The starting design is a nanobody (VHH) modelled against a bacterial ribosome-associated protein, where it lies across a set of strands and reaches a neighbouring helix.

Target sequence: MTNRDDHAATTSDAPAHAESLPLRDDMIRLGQALKLAALVDDGAMAREVIEAGEVTVNGQVRTQRGAQLRDGDVVEFAGEAFVVAASRA

Starting nanobody sequence: QLQLVESGGGLVQAGGSLRLSCTASGSAEHMGWFRQGPGKEREFVAYISWDASRIYYADSVKGRFTISRDNAKNTLYLQMNSLKSEDTAVYYCAAAGGGRLAIFVWGKGTRVTVSS

The predicted pose of the binder on its target:
Amino acid sequence: MTNRDDHAATTSDAPAHAESLPLRDDMIRLGQALKLAALVDDGAMAREVIEAGEVTVNGQVRTQRGAQLRDGDVVEFAGEAFVVAASRA
Amino acid sequence: QLQLVESGGGLVQAGGSLRLSCTASGSAEHMGWFRQGPGKEREFVAYISWDASRIYYADSVKGRFTISRDNAKNTLYLQMNSLKSEDTAVYYCAAAGGGRLAIFVWGKGTRVTVSS
């Protein structure tokens, strides 16, 4: 069985437990967003780049990795940009 | 692959106006404009959601720039009024698909030069 298939629990996605997102609701924190976008390897790197002023949200530098992002917030880092979207997928 | 083609850039005097357009090869849930001025990193300018229920601007352009879209034509617009020399940049159209967290792709840009 490959990998363990589930290595990745990461690819199996979307069990009901993923639905605990409603408890964190319509927001995601800036550091988590960078990790989910694969722009940083881990939370320590996320903290480092954010606190160094290398990340912007809607054109403004944000230095707190716990900053809350909402639907439509546009994040820029390292020449890349992404948008946080409401759960309407 | 989604393709984005910008147009409308040019040379304009400070205080003037310019309207940029961007045609996408297909539908895009999220669209926006970014710009890169001389010697600067690319920066956010404006964002619009599919139904225009969410629109955001960078503080430096609020009140002067207006983003809009025509979904039937897959076209994004940026009306730029009261232009300043600081607005000189290559302007990039950007689009992202759906999903909780969507990475923008962008076009090749259109140059705007604001002369004083």

All structures and binding effects described here are computed, and none has been measured. Residues are numbered sequentially along each chain, not by an antibody scheme.

The binder's CDR3 loop runs alongside the target like an extra strand, with Arg100, Ala102 and Phe104 making backbone hydrogen bonds to target Ala85, Val83 and Ala81, respectively. Between them, binder Leu101 and Ile103 rest on target Phe82. Binder His30, Phe34, Phe44, Tyr47 and Trp106 cover the surface around target Val74, Ala81 and Val83. On the polar side of the site, binder Arg54 and Tyr56 engage target Asp71, and binder Asp59 hydrogen-bonds to target Gln60. Each step is compared with the parent sequence, meaning the best design up to that point.

Step 1 is L101R, and predicted binding is reduced. Leucine sits against target Ala33, Leu36 and Phe82, where helix meets strand. The arginine variant cannot be placed reliably, so its contacts are unknown, but a long, charged side chain is probably ill suited to this nonpolar recess.

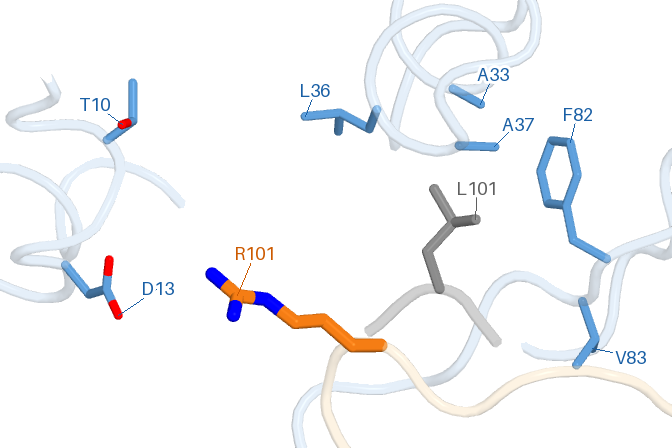
L101R near target Ala33, Leu36 and Phe82, with the old side chain in gray, the new one in orange and target residues in blue. In every panel, a dashed line is a polar contact in that particular model; the text counts only contacts that most of the models share.

Step 2, Y47L, reduces predicted binding. The tyrosine lies over target Gly72, Val74 and Val83, whereas the variant has no dependable binding position. Leucine is hydrophobic too, but its branched shape may not cover this strand surface as tyrosine does.

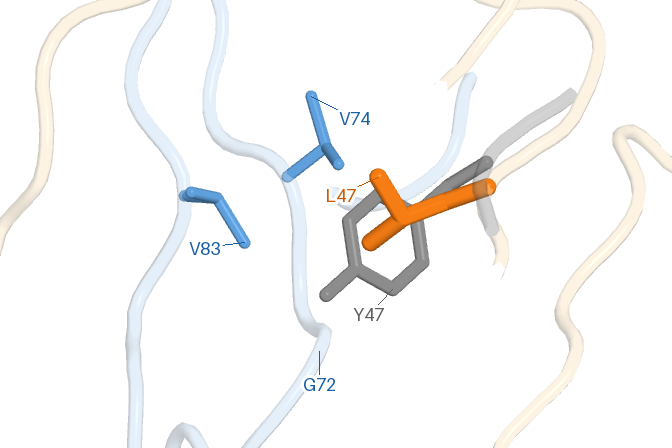
Y47L beside target Gly72, Val74 and Val83.

With H30R in step 3, predicted binding is reduced. Histidine rests on target Val83 and Ala85, and with arginine the arrangement of the complex becomes uncertain. Those nonpolar side chains plausibly suit a compact ring better than a flexible, charged chain.

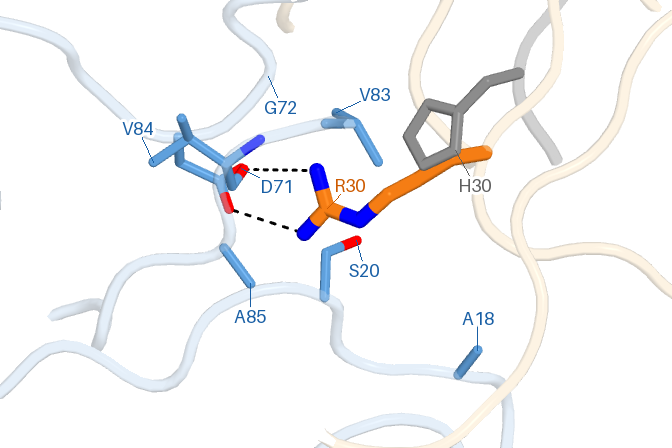
H30R with target Val83, Val84 and Ala85.

Step 4 makes the substitution F104Y, which reduces predicted binding. Phenylalanine sits centrally among target Val74, Ala81, Phe82 and Val83. Tyrosine adds only a hydroxyl, yet no convincing complex emerges, suggesting that the group finds either too little room or no hydrogen-bond partner.

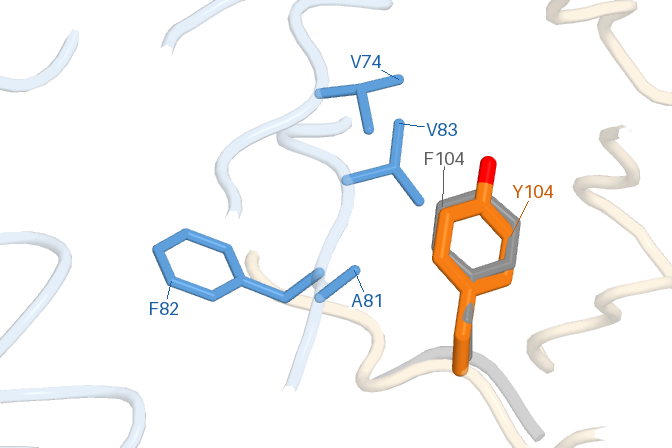
F104Y among target Val74, Ala81, Phe82 and Val83.

R100L, in step 5, leaves predicted binding reduced. Arginine's contact in the parent sequence is a main-chain hydrogen bond with target Ala85, which leucine could in principle also make. The variant's placement is nevertheless unresolved, and that contact does not explain the loss.

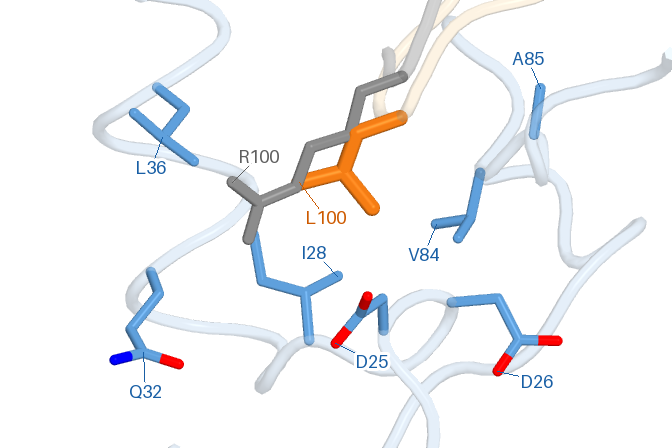
R100L near target Asp25, Asp26, Ile28 and Ala85.

Step 6 tries L101H, and predicted binding is reduced. Leucine's fit against target Ala33, Leu36 and Phe82 gives way to a poorly defined complex. Histidine is shorter than arginine and usually neutral, so polarity or a rigid ring may be enough to disturb this recess.

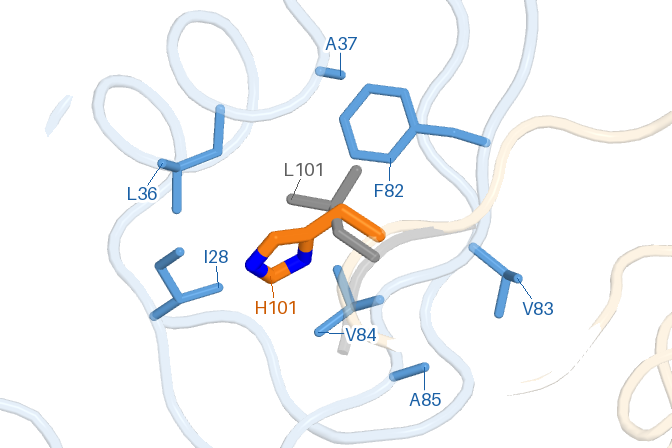
L101H beside target Leu36, Ala37 and Phe82.

In step 7, F104L reduces predicted binding. The side chain stays nonpolar, but the binder no longer settles clearly on the target. Filling the space among target Val74, Ala81, Phe82 and Val83 seems to take the breadth of a phenyl ring as well as its hydrophobicity.

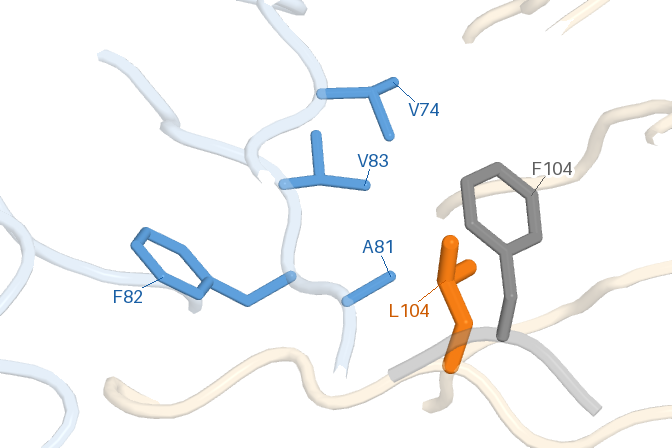
F104L with target Val74, Ala81, Phe82 and Val83.

Step 8 is H30N, and predicted binding is greatly reduced. No trustworthy set of contacts replaces those of histidine with target Val83 and Ala85. Asparagine can mimic some of histidine's hydrogen bonding but offers less surface, so together with H30R this points to a role for the ring itself.

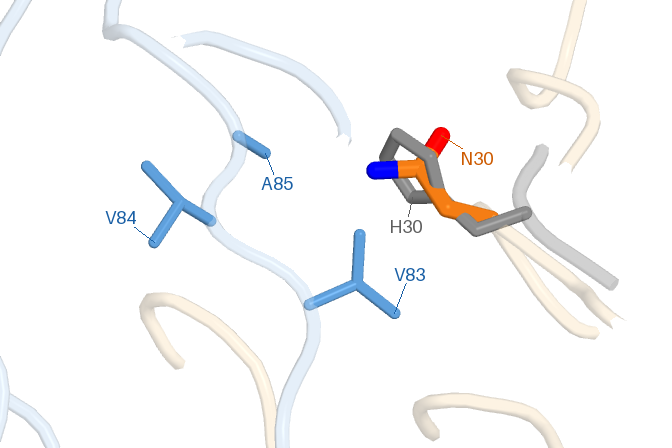
H30N next to target Val83, Val84 and Ala85.

For Y47F in step 9, predicted binding is reduced. Phenylalanine retains the ring that covers target Gly72, Val74 and Val83, but the variant's position is in doubt. Both substitutions at this site remove the hydroxyl, which therefore appears to matter, although tyrosine shows no hydrogen bond to the target that would explain why.

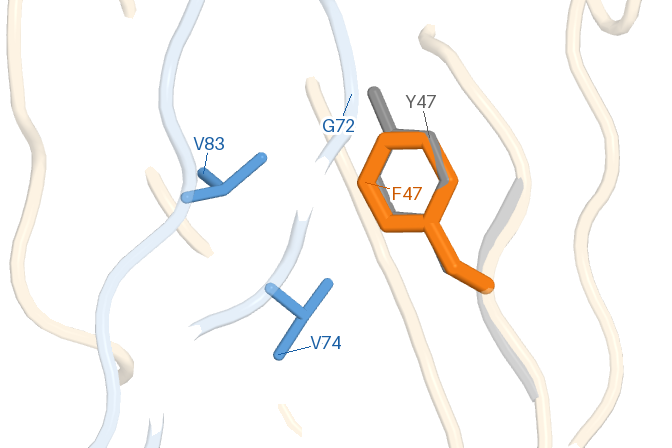
Y47F shown with target Gly72, Val74 and Val83.

Step 10 introduces L101W, with reduced predicted binding. Tryptophan offers ample nonpolar surface, yet gives no reliable model of the complex. Its fused rings are probably too bulky for the space leucine occupies between target Ala33, Leu36 and Phe82.

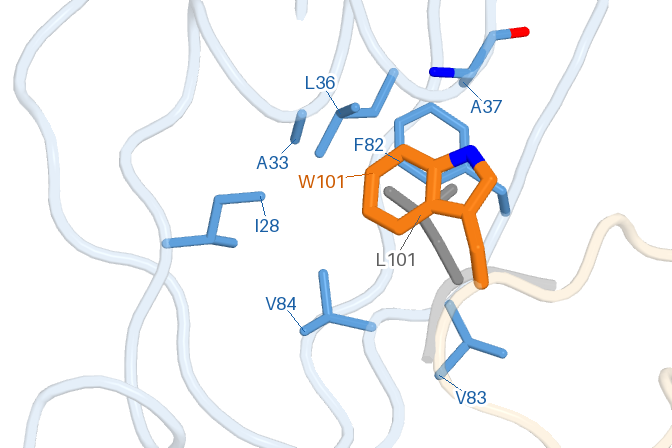
L101W near target Ala33, Leu36, Ala37 and Phe82.

A102L follows in step 11 and reduces predicted binding. Alanine pairs through its backbone with target Val83, and whether leucine keeps that bond is unclear because the variant docks ambiguously. A larger side chain may crowd the loop where it approaches the strand. The starting design remains the parent sequence.

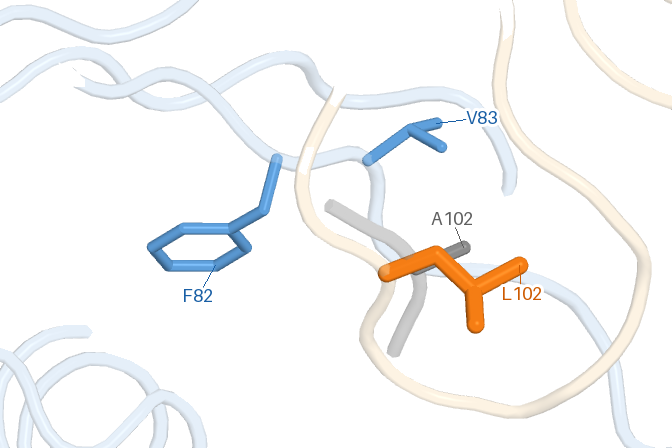
A102L beside target Phe82 and Val83.

Step 12 is I103R, and predicted binding is greatly improved. Isoleucine contacts only target Phe82, while arginine keeps that contact and adds a salt bridge to target Glu80. The likely advantage is that its hydrocarbon stem can lie on the ring while its charged tip reaches the acid. This variant becomes the parent sequence.

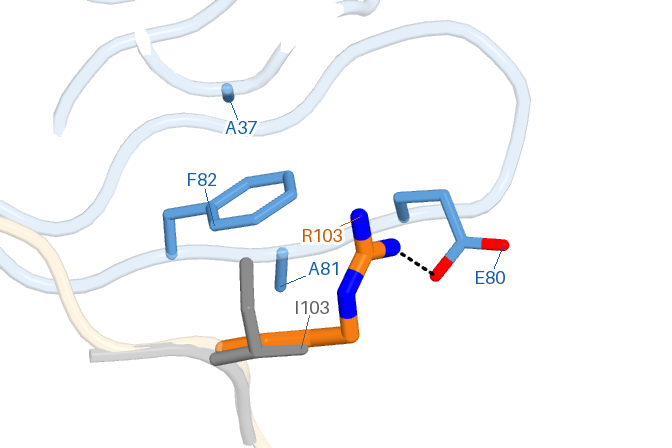
I103R with target Ala37, Glu80, Ala81 and Phe82.

In step 13, A102R sharply reduces predicted binding. Alanine's backbone pairing with target Val83 is exchanged for a complex too uncertain to interpret. Since both a nonpolar and a charged replacement fare poorly, size is the simplest explanation.

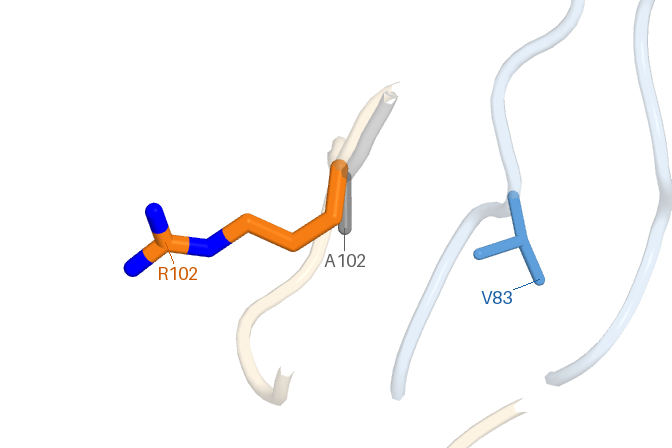
A102R next to target Val83.

With L101N in step 14, predicted binding is strongly reduced. In the current parent sequence, leucine touches target Ala33, Leu36, Ala37 and Phe82, and asparagine retains only Ala37. Binder Arg100 also loses its backbone bond to target Ala85, although binder Arg54 gains packing against target Asp71. A polar amide apparently fails to seat in the recess, which may loosen the adjoining backbone.

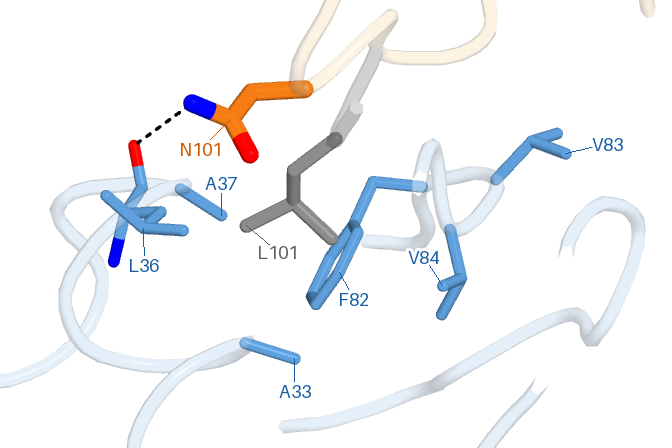
L101N among target Ala33, Leu36, Ala37 and Phe82.

Step 15, R103V, greatly reduces predicted binding. The salt bridge to target Glu80 disappears, and the short valine only grazes target Glu80, Ala81 and Phe82. This supports the view that the position benefits from both reach and positive charge, and Arg103 is kept.

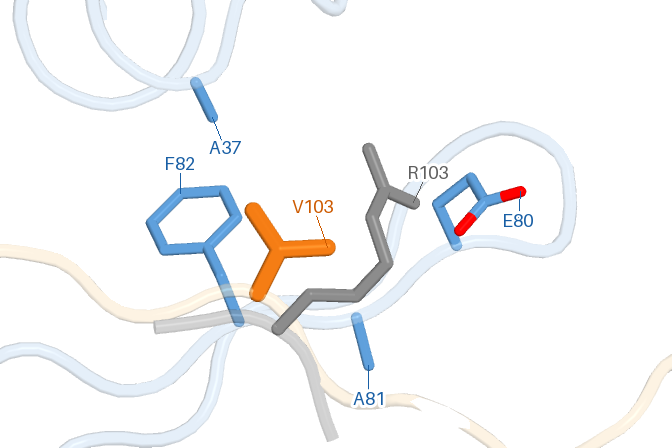
R103V beside target Glu80, Ala81 and Phe82.

Step 16 tries L101V, and predicted binding is improved. Valine gives up leucine's contact with target Ala33 but holds on to Leu36, Ala37 and Phe82. The contacts alone do not account for the gain, though valine's β-branched shape may favor the extended backbone of this loop while keeping the recess nonpolar. The parent sequence now carries L101V and I103R.

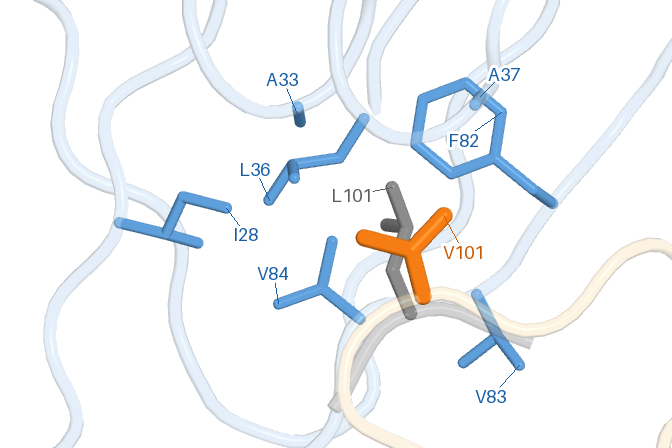
L101V with target Ala33, Leu36, Ala37 and Phe82.

R54K, in step 17, leaves predicted binding essentially unchanged. Arginine forms a salt bridge with target Asp71, while lysine simply rests against that residue. The specific pairing seems to contribute little, at least while a positive charge stays nearby. The parent sequence retains Arg54.

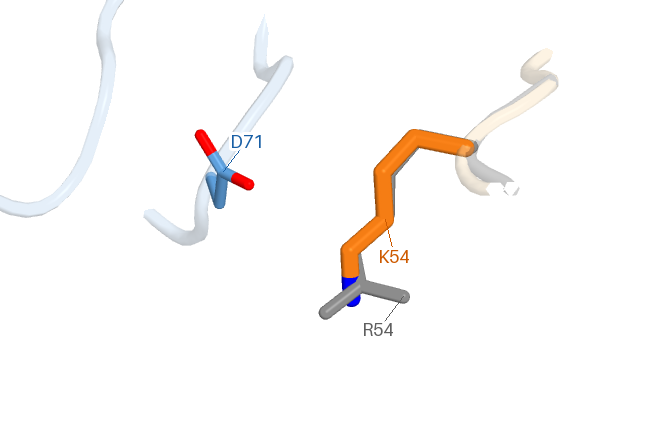
R54K next to target Asp71.

In step 18, Y56H improves predicted binding. Tyrosine lies against target Asn58, Arg70 and Gly72 and hydrogen-bonds to the backbone of Asp71, whereas histidine touches only Asn58. The smaller ring may be easier to accommodate at this polar edge, but the contacts offer no clear reason for the gain. The substitution joins the parent sequence.

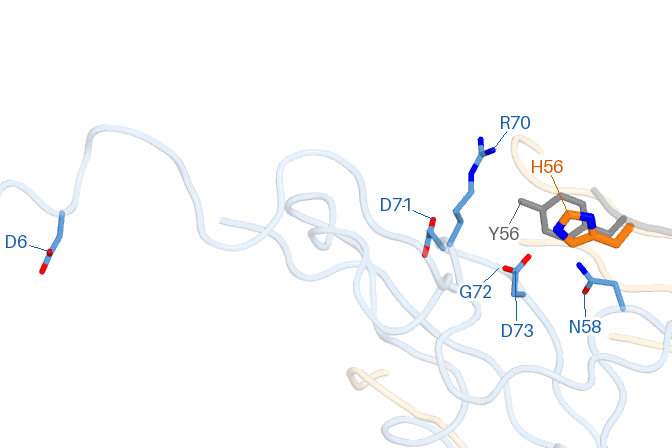
Y56H near target Asn58, Arg70, Asp71 and Gly72.

Step 19 is F104K, and predicted binding is greatly reduced. Phenylalanine covers target Val74, Ala81, Phe82 and Val83 and bonds to the Ala81 backbone, while the lysine variant finds no well-defined position. Removing the ring and bringing a charge into the hydrophobic centre are both likely to be costly. Phe104 stays.

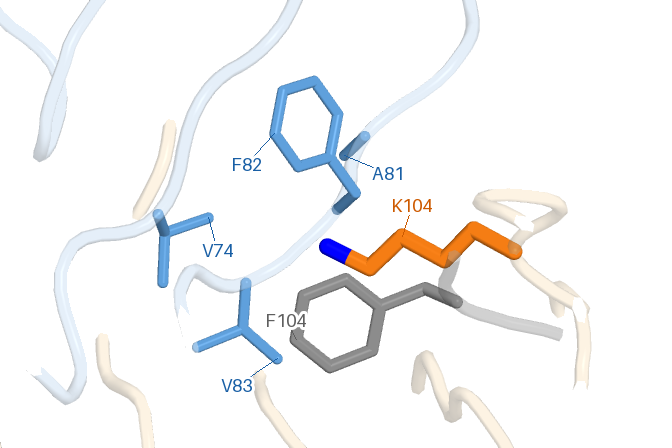
F104K among target Val74, Ala81, Phe82 and Val83.

The best design in the series combines Y56H, L101V and I103R. Its predicted binding is greatly improved over the start, and its interface is modelled with confidence.

Final nanobody sequence: QLQLVESGGGLVQAGGSLRLSCTASGSAEHMGWFRQGPGKEREFVAYISWDASRIHYADSVKGRFTISRDNAKNTLYLQMNSLKSEDTAVYYCAAAGGGRVARFVWGKGTRVTVSS

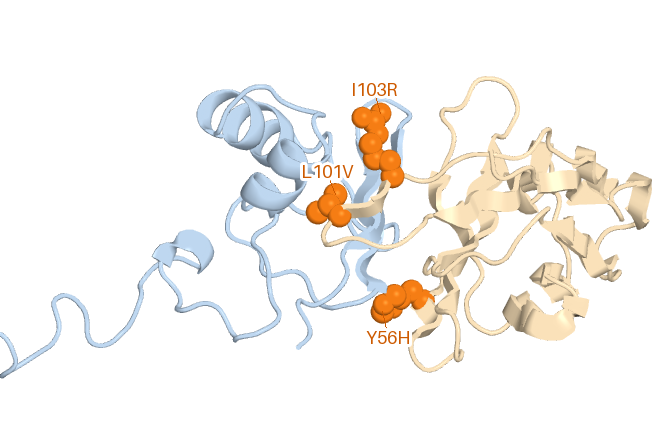
The whole final complex, with the target in pale blue, the binder in pale orange and the side chains of Y56H, L101V and I103R as orange spheres.

For this target, the predictions favor a binder whose CDR3 backbone pairs with target Ala81, Val83 and Ala85 and presents a particular side chain at each position. Binder position 101 does best with a compact aliphatic residue, valine ahead of leucine, against target Leu36, Ala37 and Phe82. Position 102 favors the small alanine, and position 104 favors phenylalanine on the nonpolar strand surface. Arginine at 103 gives the largest predicted gain, bridging to target Glu80 while lying on Phe82, and in the final model it also packs against Ala37 and bonds to its backbone. Arginine is preferred over leucine at 100, where it reaches the backbone of target Met27 in the final model.

Outside that loop, the predictions favor binder His30 against target Val83 and binder Tyr47, hydroxyl included, over target Gly72, Val74 and Val83. The polar edge looks more tolerant, accepting arginine or lysine at binder position 54 and preferring histidine to tyrosine at 56. Binder Phe34, Arg42, Phe44, Asp59 and Trp106 also contact the target in the final model, but no substitution tests them. The changes to avoid, by these predictions, are polar or bulky residues at 101, large ones at 102, short nonpolar ones at 103, and adding a hydroxyl to the ring at 104 or replacing it with an aliphatic or charged chain.